# Fitting a nanobody to the helices of a DUF4363 family protein

A helical surface that mixes charged and nonpolar side chains poses a problem of compromise. Covering its hydrocarbon is favorable, but doing so also strips water from neighboring acids, bases and amides, which then need new hydrogen-bond partners. The target here, a DUF4363 family protein from Eubacteriales, presented such a surface to a nanobody of 119 residues.

Target sequence: MKRLWFAVGVMAVLFTATLLNSRYLRNFSAGLTDRLVQAEVQAEAGNWEEAGRLTKEALDVWTSHDMYLYTVLRHSDTDQIHTGFREVQEFINCQEGGEYSAANARLISQVELLYEMEQFNLKNLL

Starting nanobody: EVQLVESGGGVVQPGRSLRLSCAASGFSLSTYLMSWVRQAPGKGLEWIGDIGIGGYTNYNPSLKSLVTISRDDSTNTLYLQMNSLRAEDTAIYYCAKLEIEGGRLHRLWGKGTLVTVSS

Modelled complex:
Amino acid sequence: MKRLWFAVGVMAVLFTATLLNSRYLRNFSAGLTDRLVQAEVQAEAGNWEEAGRLTKEALDVWTSHDMYLYTVLRHSDTDQIHTGFREVQEFINCQEGGEYSAANARLISQVELLYEMEQFNLKNLL
Amino acid sequence: EVQLVESGGGVVQPGRSLRLSCAASGFSLSTYLMSWVRQAPGKGLEWIGDIGIGGYTNYNPSLKSLVTISRDDSTNTLYLQMNSLRAEDTAIYYCAKLEIEGGRLHRLWGKGTLVTVSS
Repeated sequence: MKRLWFAVGVMAVLFTATLLNSRYLRNFSAGLTDRLVQAEVQAEAGNWEEAGRLTKEALDVWTSHDMYLYTVLRHSDTDQIHTGFREVQEFINCQEGGEYSAANARLISQVELLYEMEQFNLKNLL
Repeated sequence: EVQLVESGGGVVQPGRSLRLSCAASGFSLSTYLMSWVRQAPGKGLEWIGDIGIGGYTNYNPSLKSLVTISRDDSTNTLYLQMNSLRAEDTAIYYCAKLEIEGGRLHRLWGKGTLVTVSS
């Protein structure tokens, strides 16, 4: 009986921790995605300076969470996203609209995939 | 079906405030970036501002001090608060759902609501 209560307690703690982590990653991803999509709107309107500001702000949010991200995510995923930011910034600096849109869409997809993969893992535990 | 229905437009006196509503059906407002845009008579579309999934707002610099975008996820409704209205704010106001699909920005527009600022 005490071993059963212990197992139930451990499962409840793991489930709660998984839910908290999933909600945190979703909010983090949404904050990045919001800025990147708004950067696309500005770039479409020809406001490359504002597009650059929003993208830089998203990058700053990304890098300000480095310790958590390297703990929770695979290094290949974090490296790809960081490279994606640099590519998008380069196309903004060159004002390459078509290449920017493709690179920005890939970056947004990579960011969204982070929380979608976490959501998939949560559903598998249920 | 996915729909956006704007409301709250009408005739308002200069200097007054007005709040427009955009009711969404067929999807959750909290999962897409939402936008307000207006079109004055005989003119092109003018972007007012956006509110993102995480609630991050960005505004047209020329309107930033006059407008506020918010949403109520419990009613699935997007709002545009406009203050100190002027005759040049007379326009059809649209809300839009934004998403990136296939590397391109796609918009779903609402039907629009007319705001007339006249004494």

All structures were computed, so every effect on binding is a prediction rather than a measurement. Each variant was made from the best design so far, the incumbent, and compared with it. Numbering runs sequentially along each chain, with no antibody scheme, and residues belong to the nanobody unless identified as the target's.

## CDR3 and the surface around target E40

L105->W was predicted to diminish binding sharply. In the starting design, this leucine in CDR3, the third binding loop, rested against target E40 and V41. With tryptophan, the nanobody could not be placed reliably on the target, leaving no new contacts to interpret. A broad, rigid indole may have been a poor fit for a space that suited a branched aliphatic group. Leucine stayed.

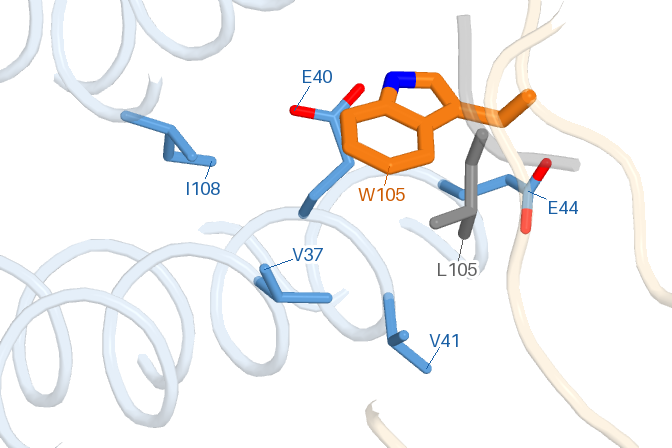
L105->W is laid onto the earlier pose near target E40, V41 and E44, with the old side chain gray, the new one orange and target residues blue. Only one of the repeated predictions is pictured each time, with dashes for its possible hydrogen bonds; the discussion ignores those that don't recur across predictions.

I100->F, in the same loop, was predicted to boost binding greatly. Isoleucine had touched target E40 and A105. Phenylalanine kept both and extended to target V37, S101, N104 and I108. The likely benefit was that its ring covered nonpolar surface more fully without bringing a polar atom that needed a partner. This variant became the incumbent.

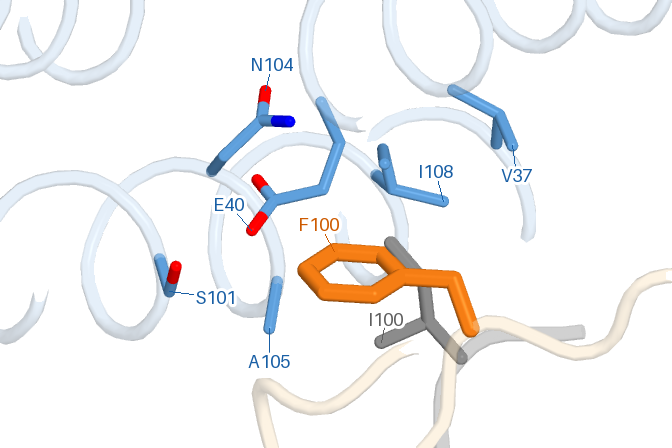
I100->F is shown with target V37, E40, S101, N104, A105 and I108.

With L105->H, predicted binding was severely diminished. The incumbent's leucine lay along target E40, V41 and E44, whereas the histidine variant had no dependable modeled position. Histidine is much smaller than tryptophan, so bulk alone seemed an incomplete explanation for the two results. Both have flat, nitrogen-containing rings, which suggested a preference here for leucine's shape and purely hydrocarbon character. L105 was kept.

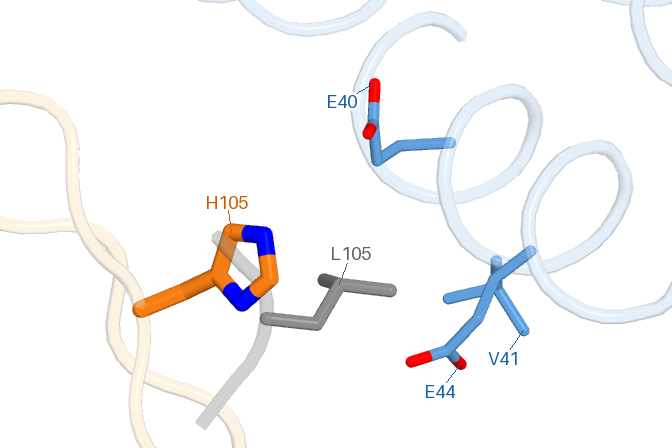
L105->H is overlaid on the earlier pose beside target E40, V41 and E44.

## Around target V37, Q38 and V41

T57->I + L98->V was predicted to boost binding. Position 57 in CDR2 only grazed target Q38, as either threonine or isoleucine, and position 98 in CDR3 remained just at the edge of target V41. The contacts therefore did not explain the gain, and neither edit could be credited separately. Both were carried forward with F100 in the new incumbent.

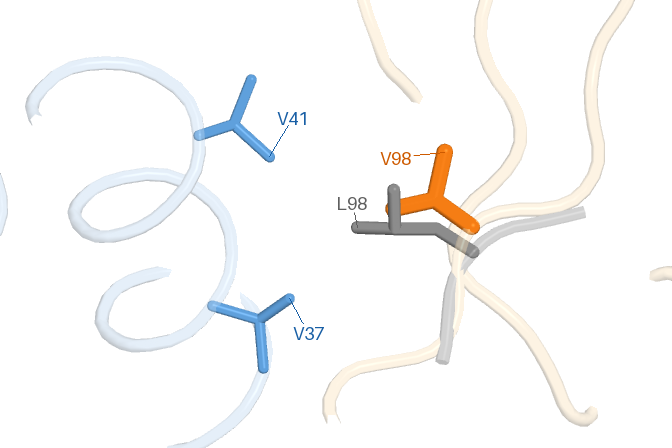
L98->V, one edit of the pair, is shown near target V37 and V41.

The pair L33->Y + R107->Y was expected to diminish binding greatly. In CDR1, L33 had sat against target V37 and Q38. Tyrosine instead lay against target D34 and V37, hydrogen bonding to that aspartate and to the backbone of target T33 and D34. In CDR3, R107 had formed a salt bridge with target E44, while its replacement only brushed target V41 and E44.

Either the lost charge pairing or the larger group at position 33 could have been responsible. New hydrogen bonds need not pay for such changes, since they largely replace bonds to water. Neither edit was retained.

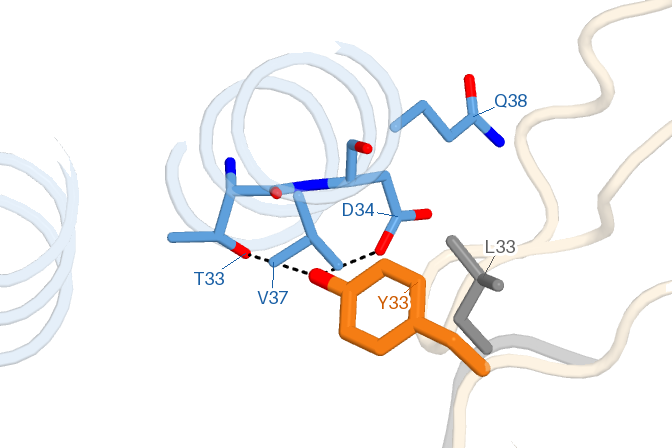
L33->Y, from the paired variant, is shown with target T33, D34, V37 and Q38.

## The patches at target A105 and D34

F100->S was predicted to diminish binding. The phenyl ring had covered target V37, E40, A105 and I108. Serine offered a hydrogen bond to target E40, and nearby G103 gained a backbone hydrogen bond with target S101. These polar links apparently did not make up for the nonpolar surface that so short a side chain left uncovered, and F100 remained.

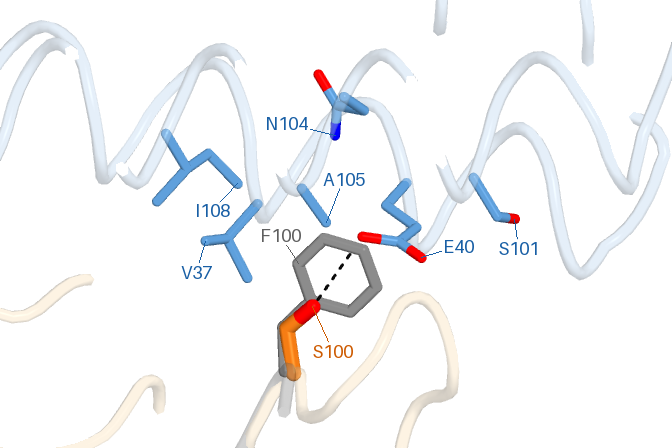
F100->S is shown among target V37, E40, A105 and I108.

Modeled binding was also diminished by G54->D in CDR2. Glycine had made a backbone hydrogen bond with target D34. Aspartate preserved it and added a salt bridge to target R35, but placed its negative charge close to that of target D34. The neighbors changed too: G55 and Y56 lost their backbone hydrogen bonds with target D34, and I53 leaned on that residue instead of target A30. Repulsion and a disturbed loop probably outweighed the salt bridge, so glycine was retained.

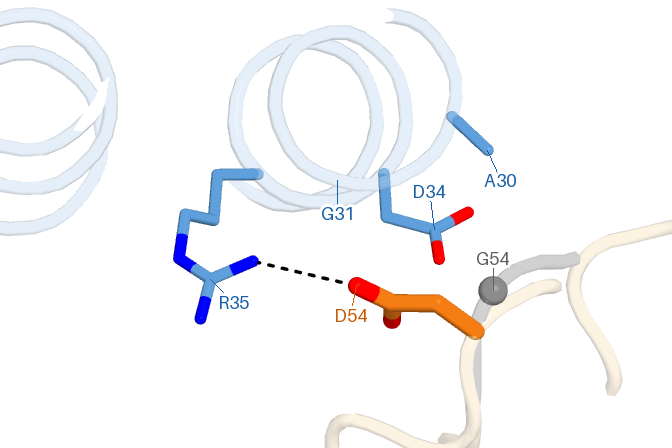
G54->D is shown beside target A30, G31, D34 and R35.

I53->M left predicted binding essentially unchanged. Like isoleucine, methionine at this CDR2 position touched target A30 and made a backbone hydrogen bond with target D34. Its longer chain also reached target T33, but that contact brought no evident advantage, perhaps because ordering a flexible side chain has its own cost. The incumbent stood.

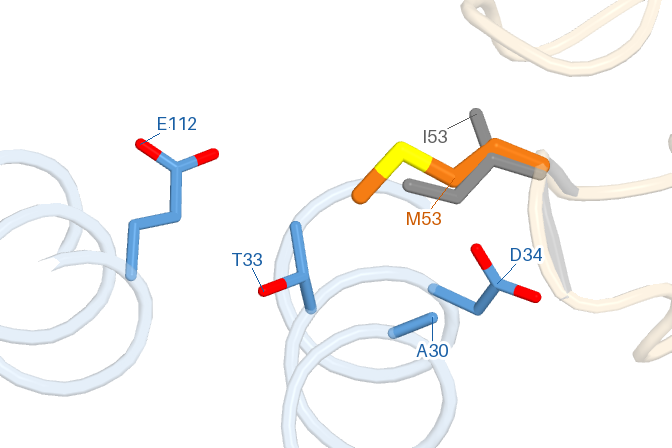
I53->M is shown with target A30, T33, D34 and E112.

For I53->K + F100->L, binding was predicted to stay about the same. Lysine gave up the contact with target A30, preserved the backbone bond with target D34 and formed a salt bridge with target E112. Leucine at position 100 still met target V37 and E40 but fell short of target A105 and I108. The new charge pair might have offset the reduced packing, or both edits might have been nearly neutral. The variant could not distinguish these readings, and neither edit was adopted.

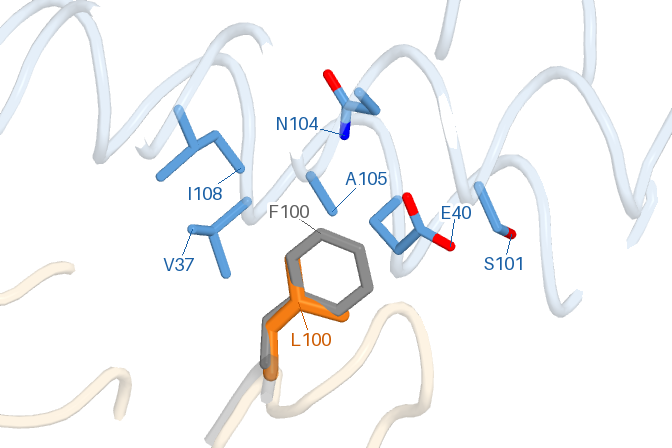
F100->L, one edit of the pair, is shown with target V37, E40, A105 and I108.

## CDR1 and CDR2 along target D34 to Q38

N58->I was predicted to diminish binding. The CDR2 asparagine had rested on target L54, whereas isoleucine met target D34 and R35 in a shifted pose. Framework W47 came against target Q38 and L54, and L33 traded target Q38 for target D34. Meanwhile, G54 and G55 lost their backbone hydrogen bonds with target D34. The added packing seemed a poor exchange for the loop's original alignment, and the edit was dropped.

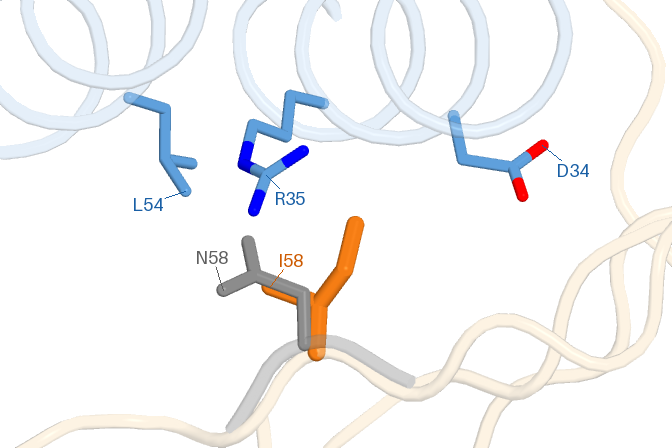
N58->I is shown near target D34, R35 and L54, with the old binder laid onto the new pose.

Predicted binding was greatly diminished by L33->W. Leucine had fitted against target V37 and Q38, but no trustworthy arrangement of the complex emerged with tryptophan. One plausible reading was that CDR1 passed too close to the helix to accommodate a large ring. L33 stayed in place.

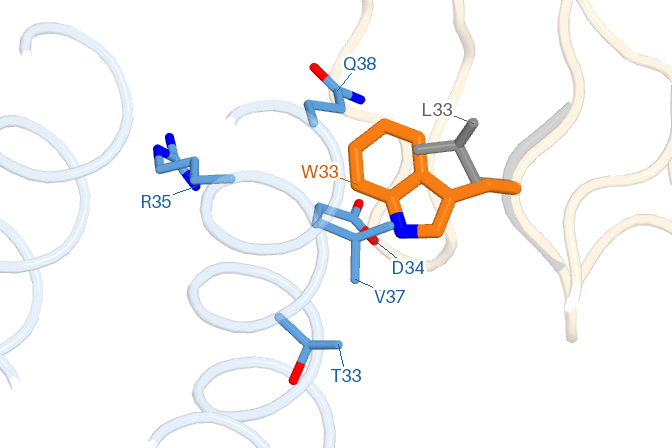
L33->W is superimposed on the earlier pose beside target T33, D34, R35, V37 and Q38.

Y56->W was expected to diminish binding. This CDR2 tyrosine had lain against target D34, R35, Q38, L54 and E57, with a hydrogen bond to target E57 and backbone hydrogen bonds with target D34 and Q38. Tryptophan retained only the packing against target R35, Q38 and L54. In addition, I53 lost touch with target A30, and G55 lost its backbone bond with target D34. The larger ring probably kept the loop from seating as before, and it was not carried forward.

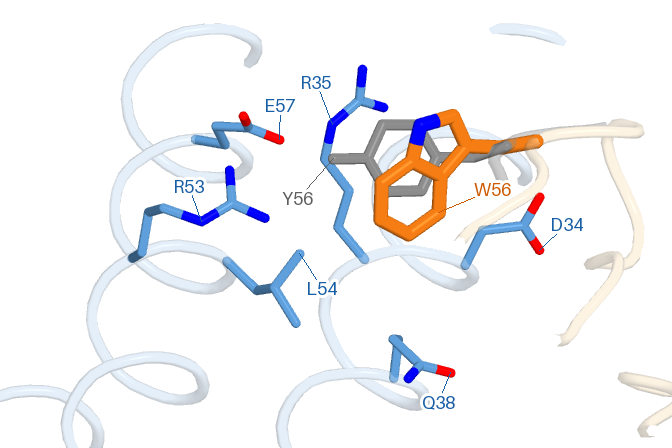
Y56->W is shown with target D34, R35, Q38, L54 and E57.

Y56->H was predicted to boost binding. Histidine's packing was limited to target D34 and R35, yet it preserved the backbone bonds with target D34 and Q38 and the hydrogen bond to target E57. It also added a hydrogen bond to target Q38. Around that same glutamine, the nanobody's D50 changed from simple contact to hydrogen bonding, and N58 gained a contact.

The compact imidazole, able both to donate and to accept hydrogen bonds, seemed to suit this polar patch better than either larger ring. H56 joined the incumbent.

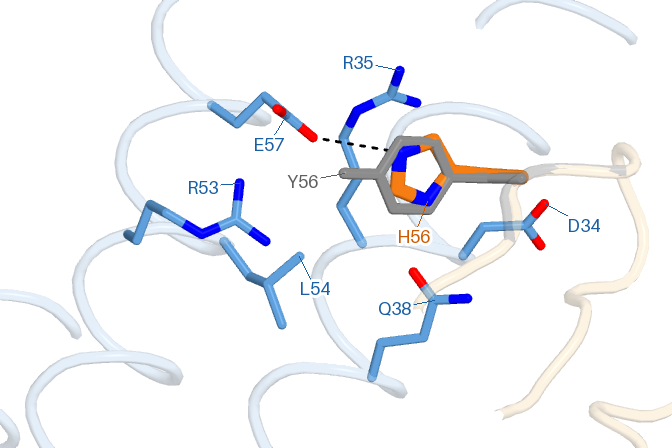
Y56->H is shown among target D34, R35, Q38, L54 and E57.

On its own, L33->Y was predicted to diminish binding severely. Where leucine had nestled against target V37 and Q38, tyrosine left the nanobody's placement uncertain, as tryptophan had. This supported the inference that large aromatic groups fitted poorly here. It also suggested that Y33 could have accounted for the earlier loss with L33->Y + R107->Y, leaving the separate value of R107 unresolved. The incumbent was unchanged.

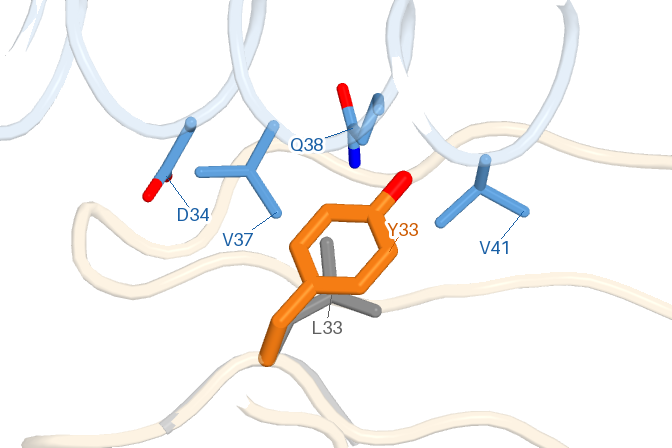
L33->Y is laid onto the earlier pose near target D34, V37, Q38 and V41.

G55->K made no appreciable difference to predicted binding. The backbone hydrogen bond from this CDR2 position to target D34 survived, and D50 regained its packing against target Q38. Lysine formed no salt bridge despite the acid nearby, so the position appeared to contribute mainly through its backbone. Glycine was kept.

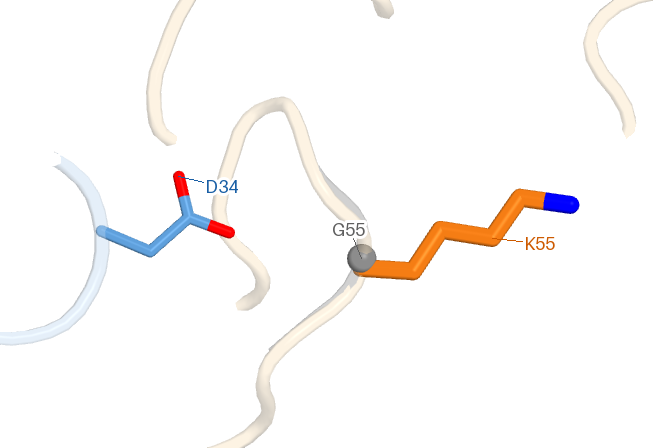
G55->K is shown beside target D34.

## CDR2 and CDR3 at target L54 and I108

Together, N58->L + F100->Y were predicted to diminish binding. N58 had touched target Q38 and L54 and hydrogen bonded to target R53. Leucine kept the packing and reached target Q42, but could not supply the hydrogen bond. At position 100, tyrosine still covered target V37, E40, A105 and I108 and added a hydrogen bond to the glutamate, while losing contact with target S101 and N104. The cost could have come from the missing polar link, the altered fit of the ring, or both. Neither edit was kept.

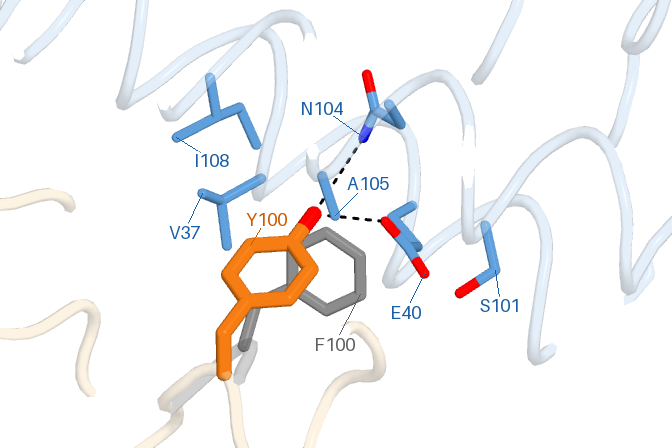
F100->Y, from the paired variant, is shown with target V37, E40, S101, N104, A105 and I108.

## The interface as a whole

The best design of the series carried Y56->H + T57->I + L98->V + I100->F. It was predicted to bind far better than the starting nanobody, and its interface was modeled with confidence.

Final sequence: EVQLVESGGGVVQPGRSLRLSCAASGFSLSTYLMSWVRQAPGKGLEWIGDIGIGGHINYNPSLKSLVTISRDDSTNTLYLQMNSLRAEDTAIYYCAKVEFEGGRLHRLWGKGTLVTVSS

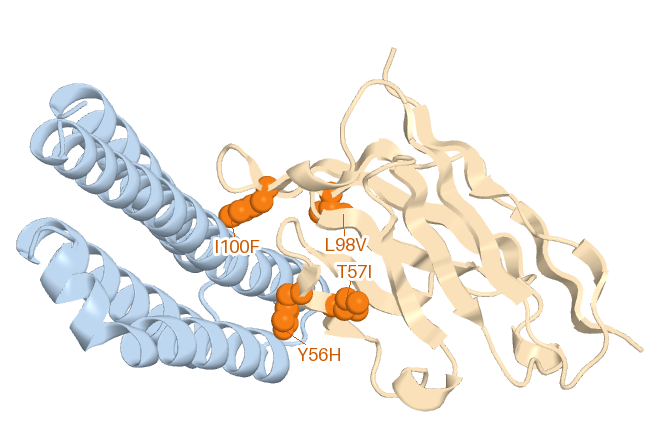
The whole final complex is shown with the target pale blue, the binder pale orange and the side chains that differ from the start as orange spheres.

The predictions favored different chemistry on different parts of this site. Over target V37, A105 and I108, they favored a substantial nonpolar side chain at position 100. Phenylalanine had the clearest support, although leucine matched it when paired with K53. Leucine was preferred at positions 33 and 105, where every ring tried brought a large predicted loss. R107 supplied a salt bridge to target E44, though its contribution was never isolated, and the peripheral I57 and V98 were supported only as a pair.

Around target D34, Q38 and E57, the predictions favored a closely seated, hydrogen-bonded CDR2, with compact histidine at position 56, asparagine at 58 and backbone bonds from positions 53 through 56 to target D34. Positions 53 and 55 tolerated the replacements tried. The modeled outcomes argued against an acid at 54, tryptophan at 56, aliphatic replacements at 58 and a small polar group at 100. Across the site, they favored snug hydrocarbon packing beside an intact polar network, and rarely rewarded a new contact gained at the expense of either.